A phenylalanine on a helix of the target, a DUF3194 domain-containing protein from the TACK group, lay at the centre of this binding site. It had a β-strand on one side and charged helix residues on the other. The binder was a nanobody. All structures and outcomes here were computed, and none was tested experimentally.

Target sequence: MTKDTFTDKLIEELCVLAEKTIRSYIFSKFSISDILYFNITVDAHLLDDGQLTFDVNVELTLHPKFSQNDVEAVINEAVEKCFKELDKRMSNVEFM

Starting nanobody: EVQLVESGGGLVQAGGSLRLSCVASGIGESEHHMAWYRQPPGNERDWVATIHNYLVMYADSVKGRFTVSRDNAKNTLYLQMNSLEPEDTATYYCWDLDNLIWGQGTLVTVSS

Backbone model:
Amino acid sequence: MTKDTFTDKLIEELCVLAEKTIRSYIFSKFSISDILYFNITVDAHLLDDGQLTFDVNVELTLHPKFSQNDVEAVINEAVEKCFKELDKRMSNVEFM
Amino acid sequence: EVQLVESGGGLVQAGGSLRLSCVASGIGESEHHMAWYRQPPGNERDWVATIHNYLVMYADSVKGRFTVSRDNAKNTLYLQMNSLEPEDTATYYCWDLDNLIWGQGTLVTVSS
Repeated sequence: MTKDTFTDKLIEELCVLAEKTIRSYIFSKFSISDILYFNITVDAHLLDDGQLTFDVNVELTLHPKFSQNDVEAVINEAVEKCFKELDKRMSNVEFM
Repeated sequence: EVQLVESGGGLVQAGGSLRLSCVASGIGESEHHMAWYRQPPGNERDWVATIHNYLVMYADSVKGRFTVSRDNAKNTLYLQMNSLEPEDTATYYCWDLDNLIWGQGTLVTVSS
């Protein structure tokens, strides 16, 4: 079904956008040499009521010179930026 | 002026459920980007979920256990928390991303 295929393709594009946005933001704040471990997982589900949900996991371990507060603040900022980008992308789809 | 008031927190046994409410006042439209955060004792404030319209994003740590919903007629944001674990013990805050305003928080304590 082209309708169902289009929806699945859009959802995959949104997952990729979410991961890319978070990764780009993290790398804008920290050099690669300061990152000891970094992993992003994004899973999406379209519910029957029309709600599109994304489950996001960000694991980030930095060089000990960075405080835990700094790490958490940057992750929170990345998630907020990610959500805004997903929302923006969805608005363009409706416009098309 | 925009104000956010959370409620519904309390003491619950592990495995139990609670529903938190966040009532917004001073908002003319119901389409604000809203979020839930939590602050475990002695720790930083952690993101839980964000909602705008039909788009919701959850932290993986609450996947399948927590559900966000809205009642636009009441300007109320809900957080349904099921299968609660002691690690879910925190003060829960709602956050209006558009107005940059936090609520006062509501304490959830999950006992083993």

Numbering runs sequentially along each chain, without an antibody scheme. At the start, the binder's CDR2 paired its backbone with target L52, F54 and V56, and gathered side chains around that phenylalanine, F83. Each mutant was built from the working design, the best so far, and compared with it.

## Mutant 1: H33F

With H33F in CDR1, the modelled complex seemed far more loosely bound. The histidine had rested against target F83 and hydrogen-bonded to D87, whereas the mutant could not be placed reliably. Phenylalanine has no side-chain donor, so losing the bond to D87 was a likely cause. The starting design was retained.

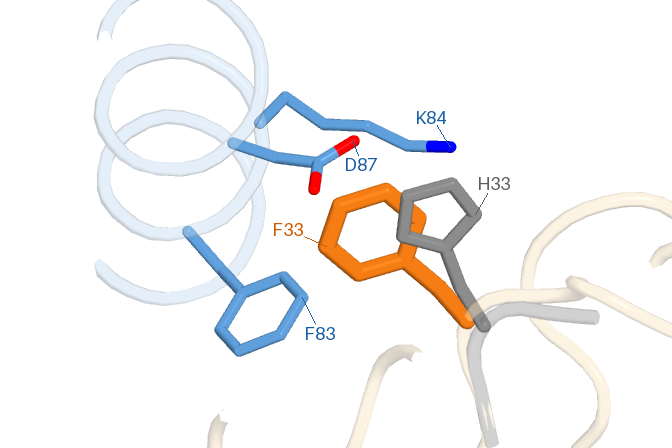
H33F is overlaid on the earlier pose, with the old side chain gray, the new one orange, and target F83, K84 and D87 blue. Here and below, any dashes link polar atoms that lie close in one sampled model; some don't hold up in repeat predictions, and the text doesn't count them.

## Mutant 2: Y54L

The CDR2 mutant Y54L had much higher predicted affinity and became the working design. Tyrosine had reached target M90 and hydrogen-bonded to E94. Leucine instead lay against target G50 and Q51, keeping the backbone bond to L52. Packing at the start of the strand apparently outweighed the losses, which included a hydrogen bond from binder Y37 to target E80.

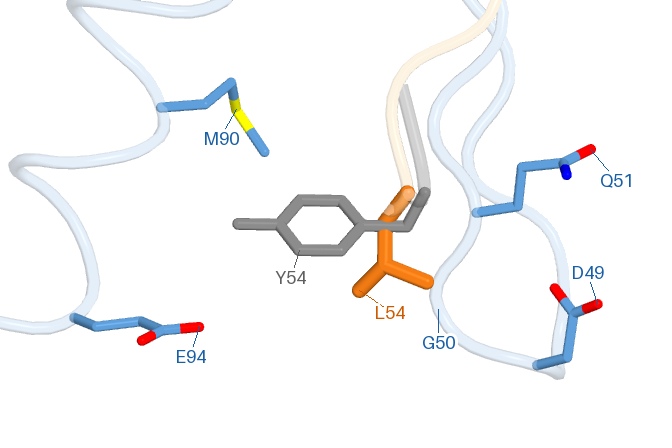
Y54L is shown with target D49, G50, Q51, M90 and E94.

## Mutant 3: H52K+L97M

Predicted binding improved after H52K+L97M, and both mutations were carried forward. In CDR2, lysine kept the contact with target F83 and turned a hydrogen bond to D87 into a salt bridge. In CDR3, methionine touched target E80 as leucine had, adding packing and a backbone hydrogen bond with K84. Binder Y37 also regained its bond to E80. Neither mutation was tested alone, so the credit could not be divided.

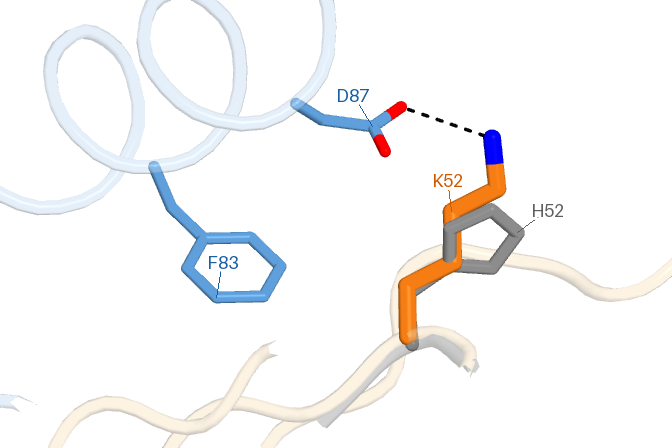
H52K is shown with target F83 and D87.

## Mutant 4: Y58D

Computationally, the binder carrying Y58D in CDR2 bound far less favorably than the working design and was dropped. The backbone bonds to target F54 and V56 survived, but the ring's contact with T53 disappeared. The new carboxylate sat near target D55, where it was probably repelled.

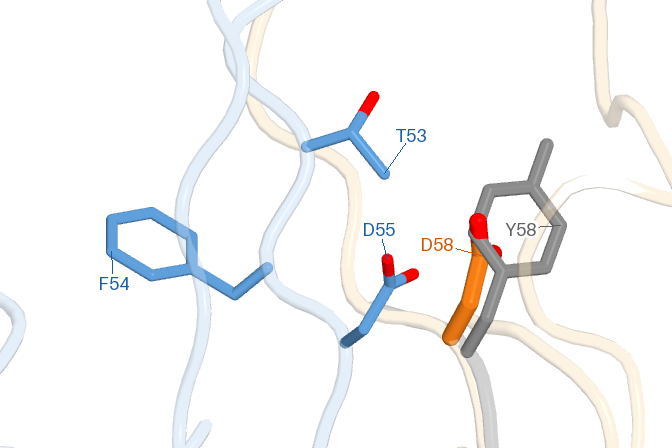
Y58D is shown with target T53, F54 and D55.

## Mutant 5: M97W

With M97W, the predicted complex looked much looser, so methionine stayed. Tryptophan still touched target E80 but lost both the packing and the backbone bond with K84. Binder H33 also parted from target D87, suggesting that the bulky ring disturbed neighbouring contacts along the helix.

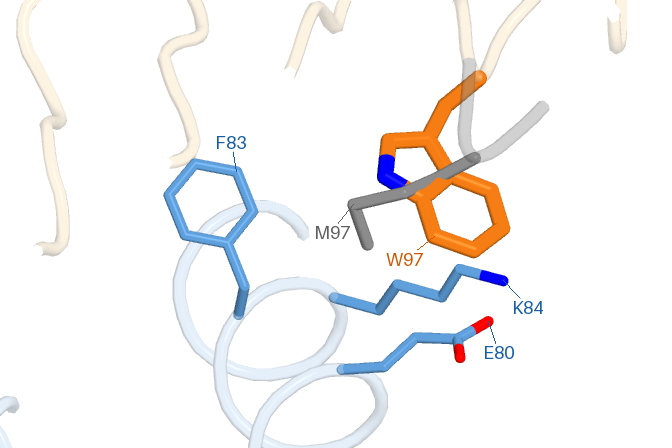
M97W is shown with target E80, F83 and K84.

## Mutant 6: V56D

Expected affinity was far lower for the CDR2 mutant V56D, which was discarded. The binder's valine had lain against target Q51 and T53 while its backbone paired with L52 and F54. No dependable arrangement emerged with aspartate. It is charged and a poor strand former, so it may have undermined both packing and pairing.

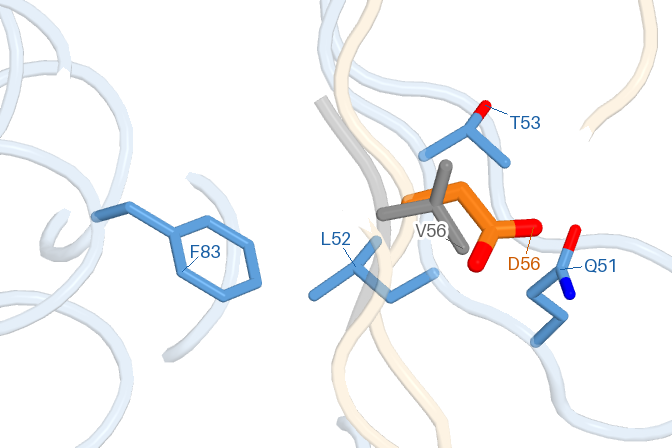
V56D is overlaid on the earlier pose beside target Q51, L52, T53 and F83.

## Mutant 7: M97R

Modelled binding fell sharply after M97R, and methionine again stayed. Arginine formed a salt bridge with target E80, but brought positive charge close to K84, where methionine had packed. As with tryptophan, binder H33 lost its hold on target D87. Both results suggested that this position suited a neutral side chain of moderate size.

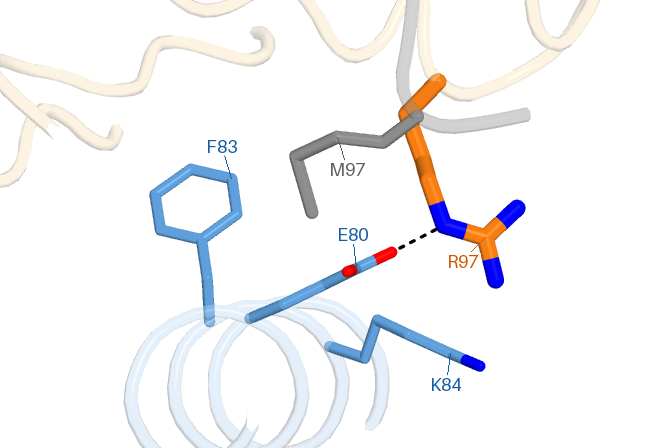
M97R is shown with target E80, F83 and K84.

## Mutant 8: D98N

In the calculations, the binder with D98N in CDR3 bound less favorably than the working design and was set aside. Aspartate had formed a salt bridge with target K84, while asparagine found no lasting partner. Because the two are similar in shape, the comparison pointed to the charge itself as useful.

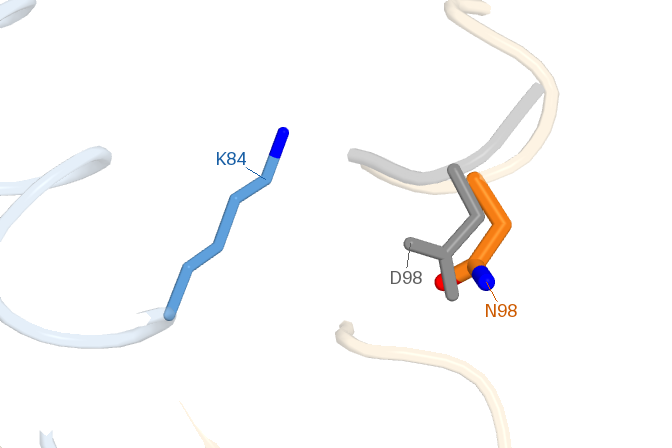
D98N is shown with target K84.

## Mutant 9: L54G

With L54G, the complex was predicted to be far more weakly held, so leucine remained. In the working design it touched target F6, G50 and Q51, and its backbone bonded to L52. The glycine mutant had no convincing placement. Removing the side chain probably sacrificed that packing and made CDR2 more flexible.

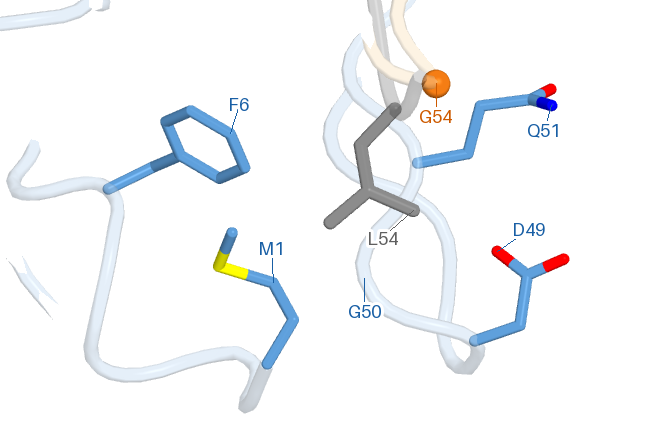
L54G is overlaid on the earlier pose beside target M1, F6, D49, G50 and Q51.

## Mutant 10: T50D+I51Y

The CDR2 double mutant T50D+I51Y had much lower computed affinity and was rejected. Binder T50 had rested on target F83, which I51 only grazed, and the mutant's position on the target was uncertain. A carboxylate beside the aromatic ring could have been costly, or the larger tyrosine could have distorted CDR2. The two effects could not be separated.

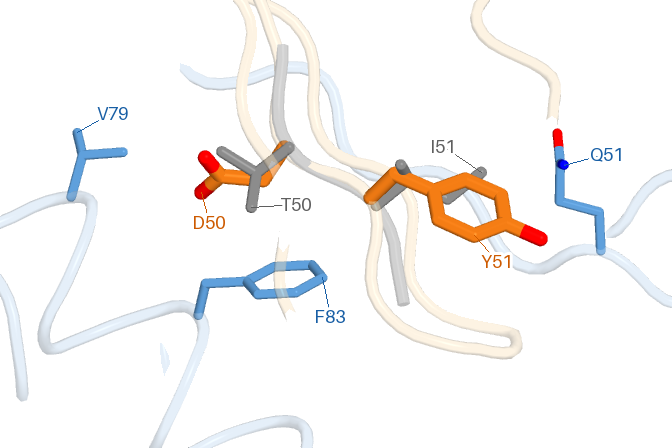
T50D+I51Y is overlaid on the earlier pose beside target Q51, V79 and F83.

## Mutant 11: V56P

Predicted binding was greatly reduced after V56P, and valine was kept. Its backbone had bonded to target L52 and F54, but proline gave no trustworthy complex. Proline lacks an amide hydrogen and restricts the backbone, so, like aspartate here, it plausibly disrupted strand pairing.

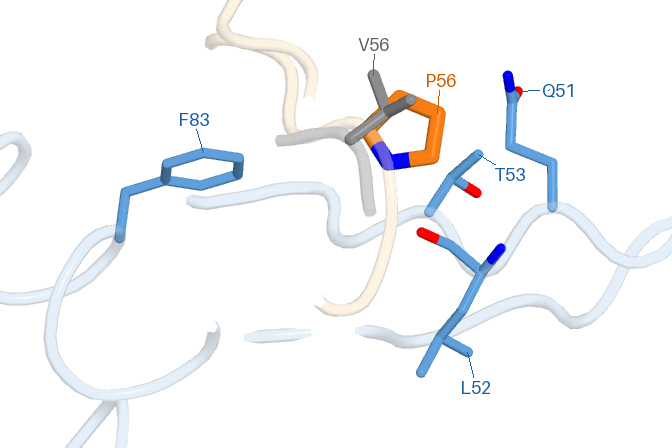
V56P is overlaid on the earlier pose beside target Q51, L52, T53 and F83.

## Mutant 12: V56L+M57Y

Computationally, the binder carrying V56L+M57Y compared very unfavorably with the working design, and neither mutation was kept. Next to the strand-pairing valine, binder M57 had nestled among target F54, V56, V79, C82 and F83. The mutant could not be positioned with confidence. Tyrosine may have fitted poorly in that hydrophobic groove, though losing valine's strand-favoring β-branch could also have mattered.

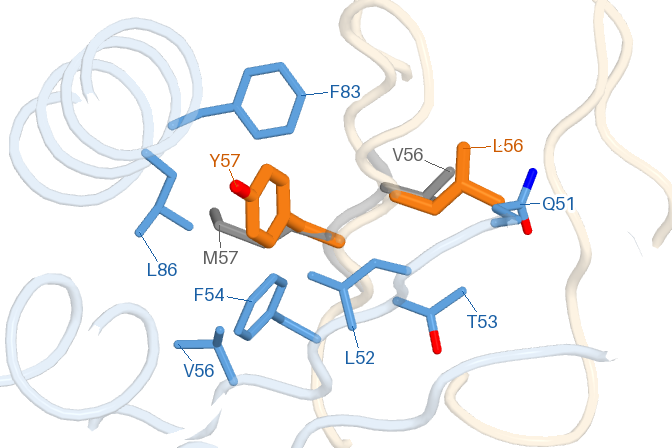
V56L+M57Y is overlaid on the earlier pose beside target Q51, L52, T53, F54, V56, F83 and L86.

## Mutant 13: T50M

With T50M, the modelled complex seemed more tightly bound, and this became the working design. Threonine had packed only against target F83, whereas methionine reached V79 and E80 too. Binder M97 also gained contact with F83, although binder M57 drew away from target C82. The longer nonpolar side chain probably covered the helix more fully.

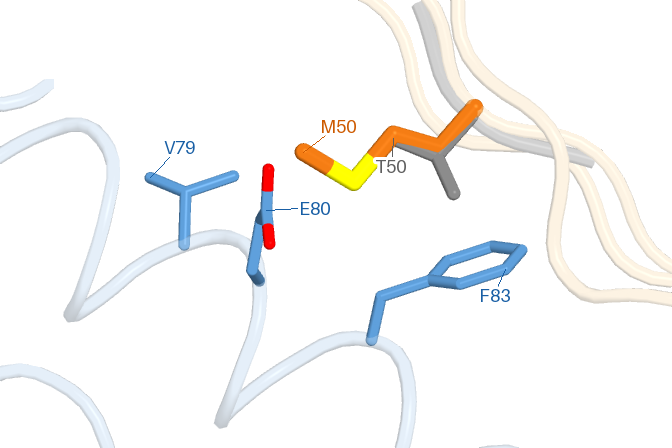
T50M is shown with target V79, E80 and F83.

## Mutant 14: Y58R

Mutant Y58R was similar to the working design in predicted affinity and was not adopted. Arginine preserved the packing on target T53 and the backbone bonds to F54 and V56. It added a salt bridge to D55 without a clear benefit. Taken with Y58D, this suggested that covering T53 and avoiding negative charge mattered more than an aromatic ring.

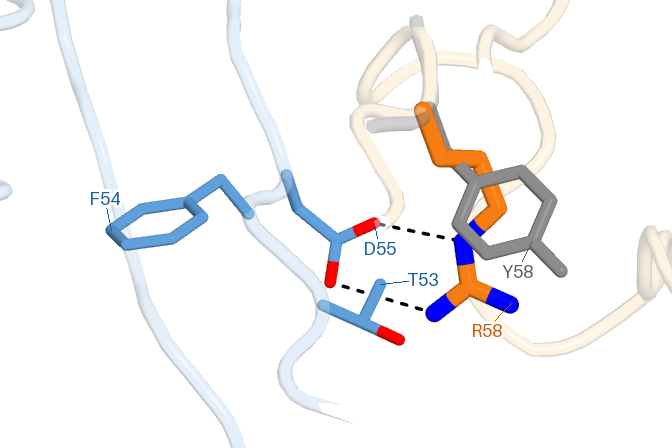
Y58R is shown with target T53, F54 and D55.

## Mutant 15: H33K

Computed binding was essentially unchanged after H33K, so histidine stayed. Lysine likewise touched target F83, K84 and D87, and replaced the hydrogen bond to D87 with a salt bridge. Binder M97 and D98 lost their polar links to target K84, perhaps cancelling any gain. Unlike phenylalanine, both tolerated residues could donate a hydrogen bond to D87.

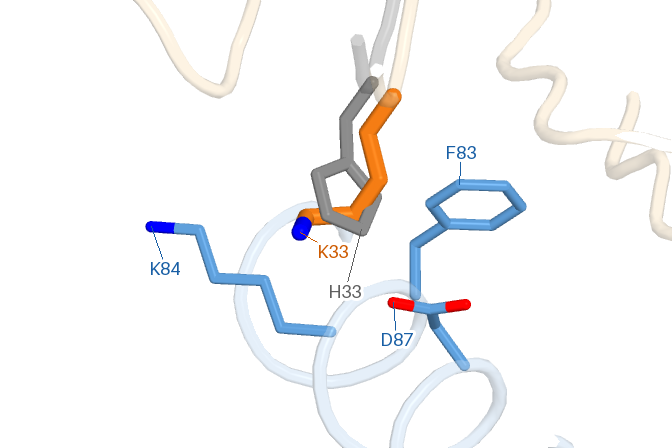
H33K is shown with target F83, K84 and D87.

## Mutant 16: L55H

The binder carrying L55H in CDR2 was predicted to bind far less favorably than the working design and was dropped. Leucine had sat between strand and helix, against target F54, F83, L86 and D87. With histidine, no reliable binding geometry was found. A polar ring was probably ill suited to this largely hydrophobic spot.

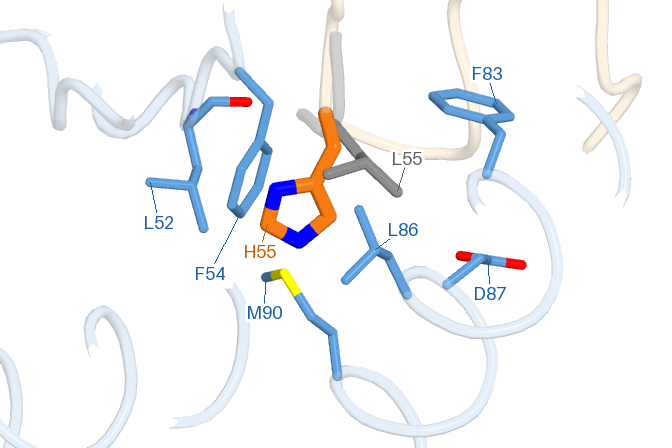
L55H is overlaid on the earlier pose beside target L52, F54, F83, L86, D87 and M90.

## What the predictions favored

The best design overall was mutant 13, carrying T50M+H52K+Y54L+L97M relative to the start. Its predicted binding was far better than the starting nanobody's, and its interface was modelled with confidence.

Final nanobody: EVQLVESGGGLVQAGGSLRLSCVASGIGESEHHMAWYRQPPGNERDWVAMIKNLLVMYADSVKGRFTVSRDNAKNTLYLQMNSLEPEDTATYYCWDMDNLIWGQGTLVTVSS

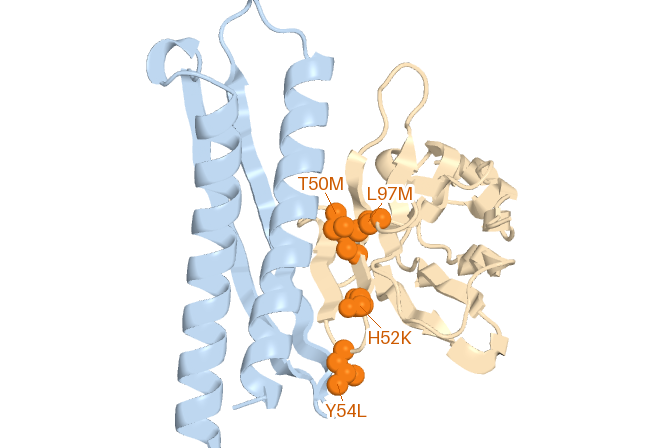
The whole final complex is shown with the target pale blue, the binder pale orange, and side chains that differ from the start as orange spheres.

Along the target's strand, the predictions favored backbone pairing through binder positions 54, 56, 58 and 60. Leucine did best at 54, valine at 56, and tyrosine or arginine at 58. Around target F83, they favored nonpolar side chains, with binder M50, L55, M57 and M97 all touching it. The charged rim called for complementary partners: histidine or lysine at binder 33 and 52 for target D87, and aspartate at 98 for target K84.

The changes to avoid were those likely to weaken the paired strand (glycine at 54, aspartate or proline at 56), bring like charges together (aspartate at 58, arginine at 97), or remove a polar partner (phenylalanine at 33, asparagine at 98). The predictions also disfavored a bulky ring at 97 and a polar one at 55. An added salt bridge was not enough by itself to improve predicted binding.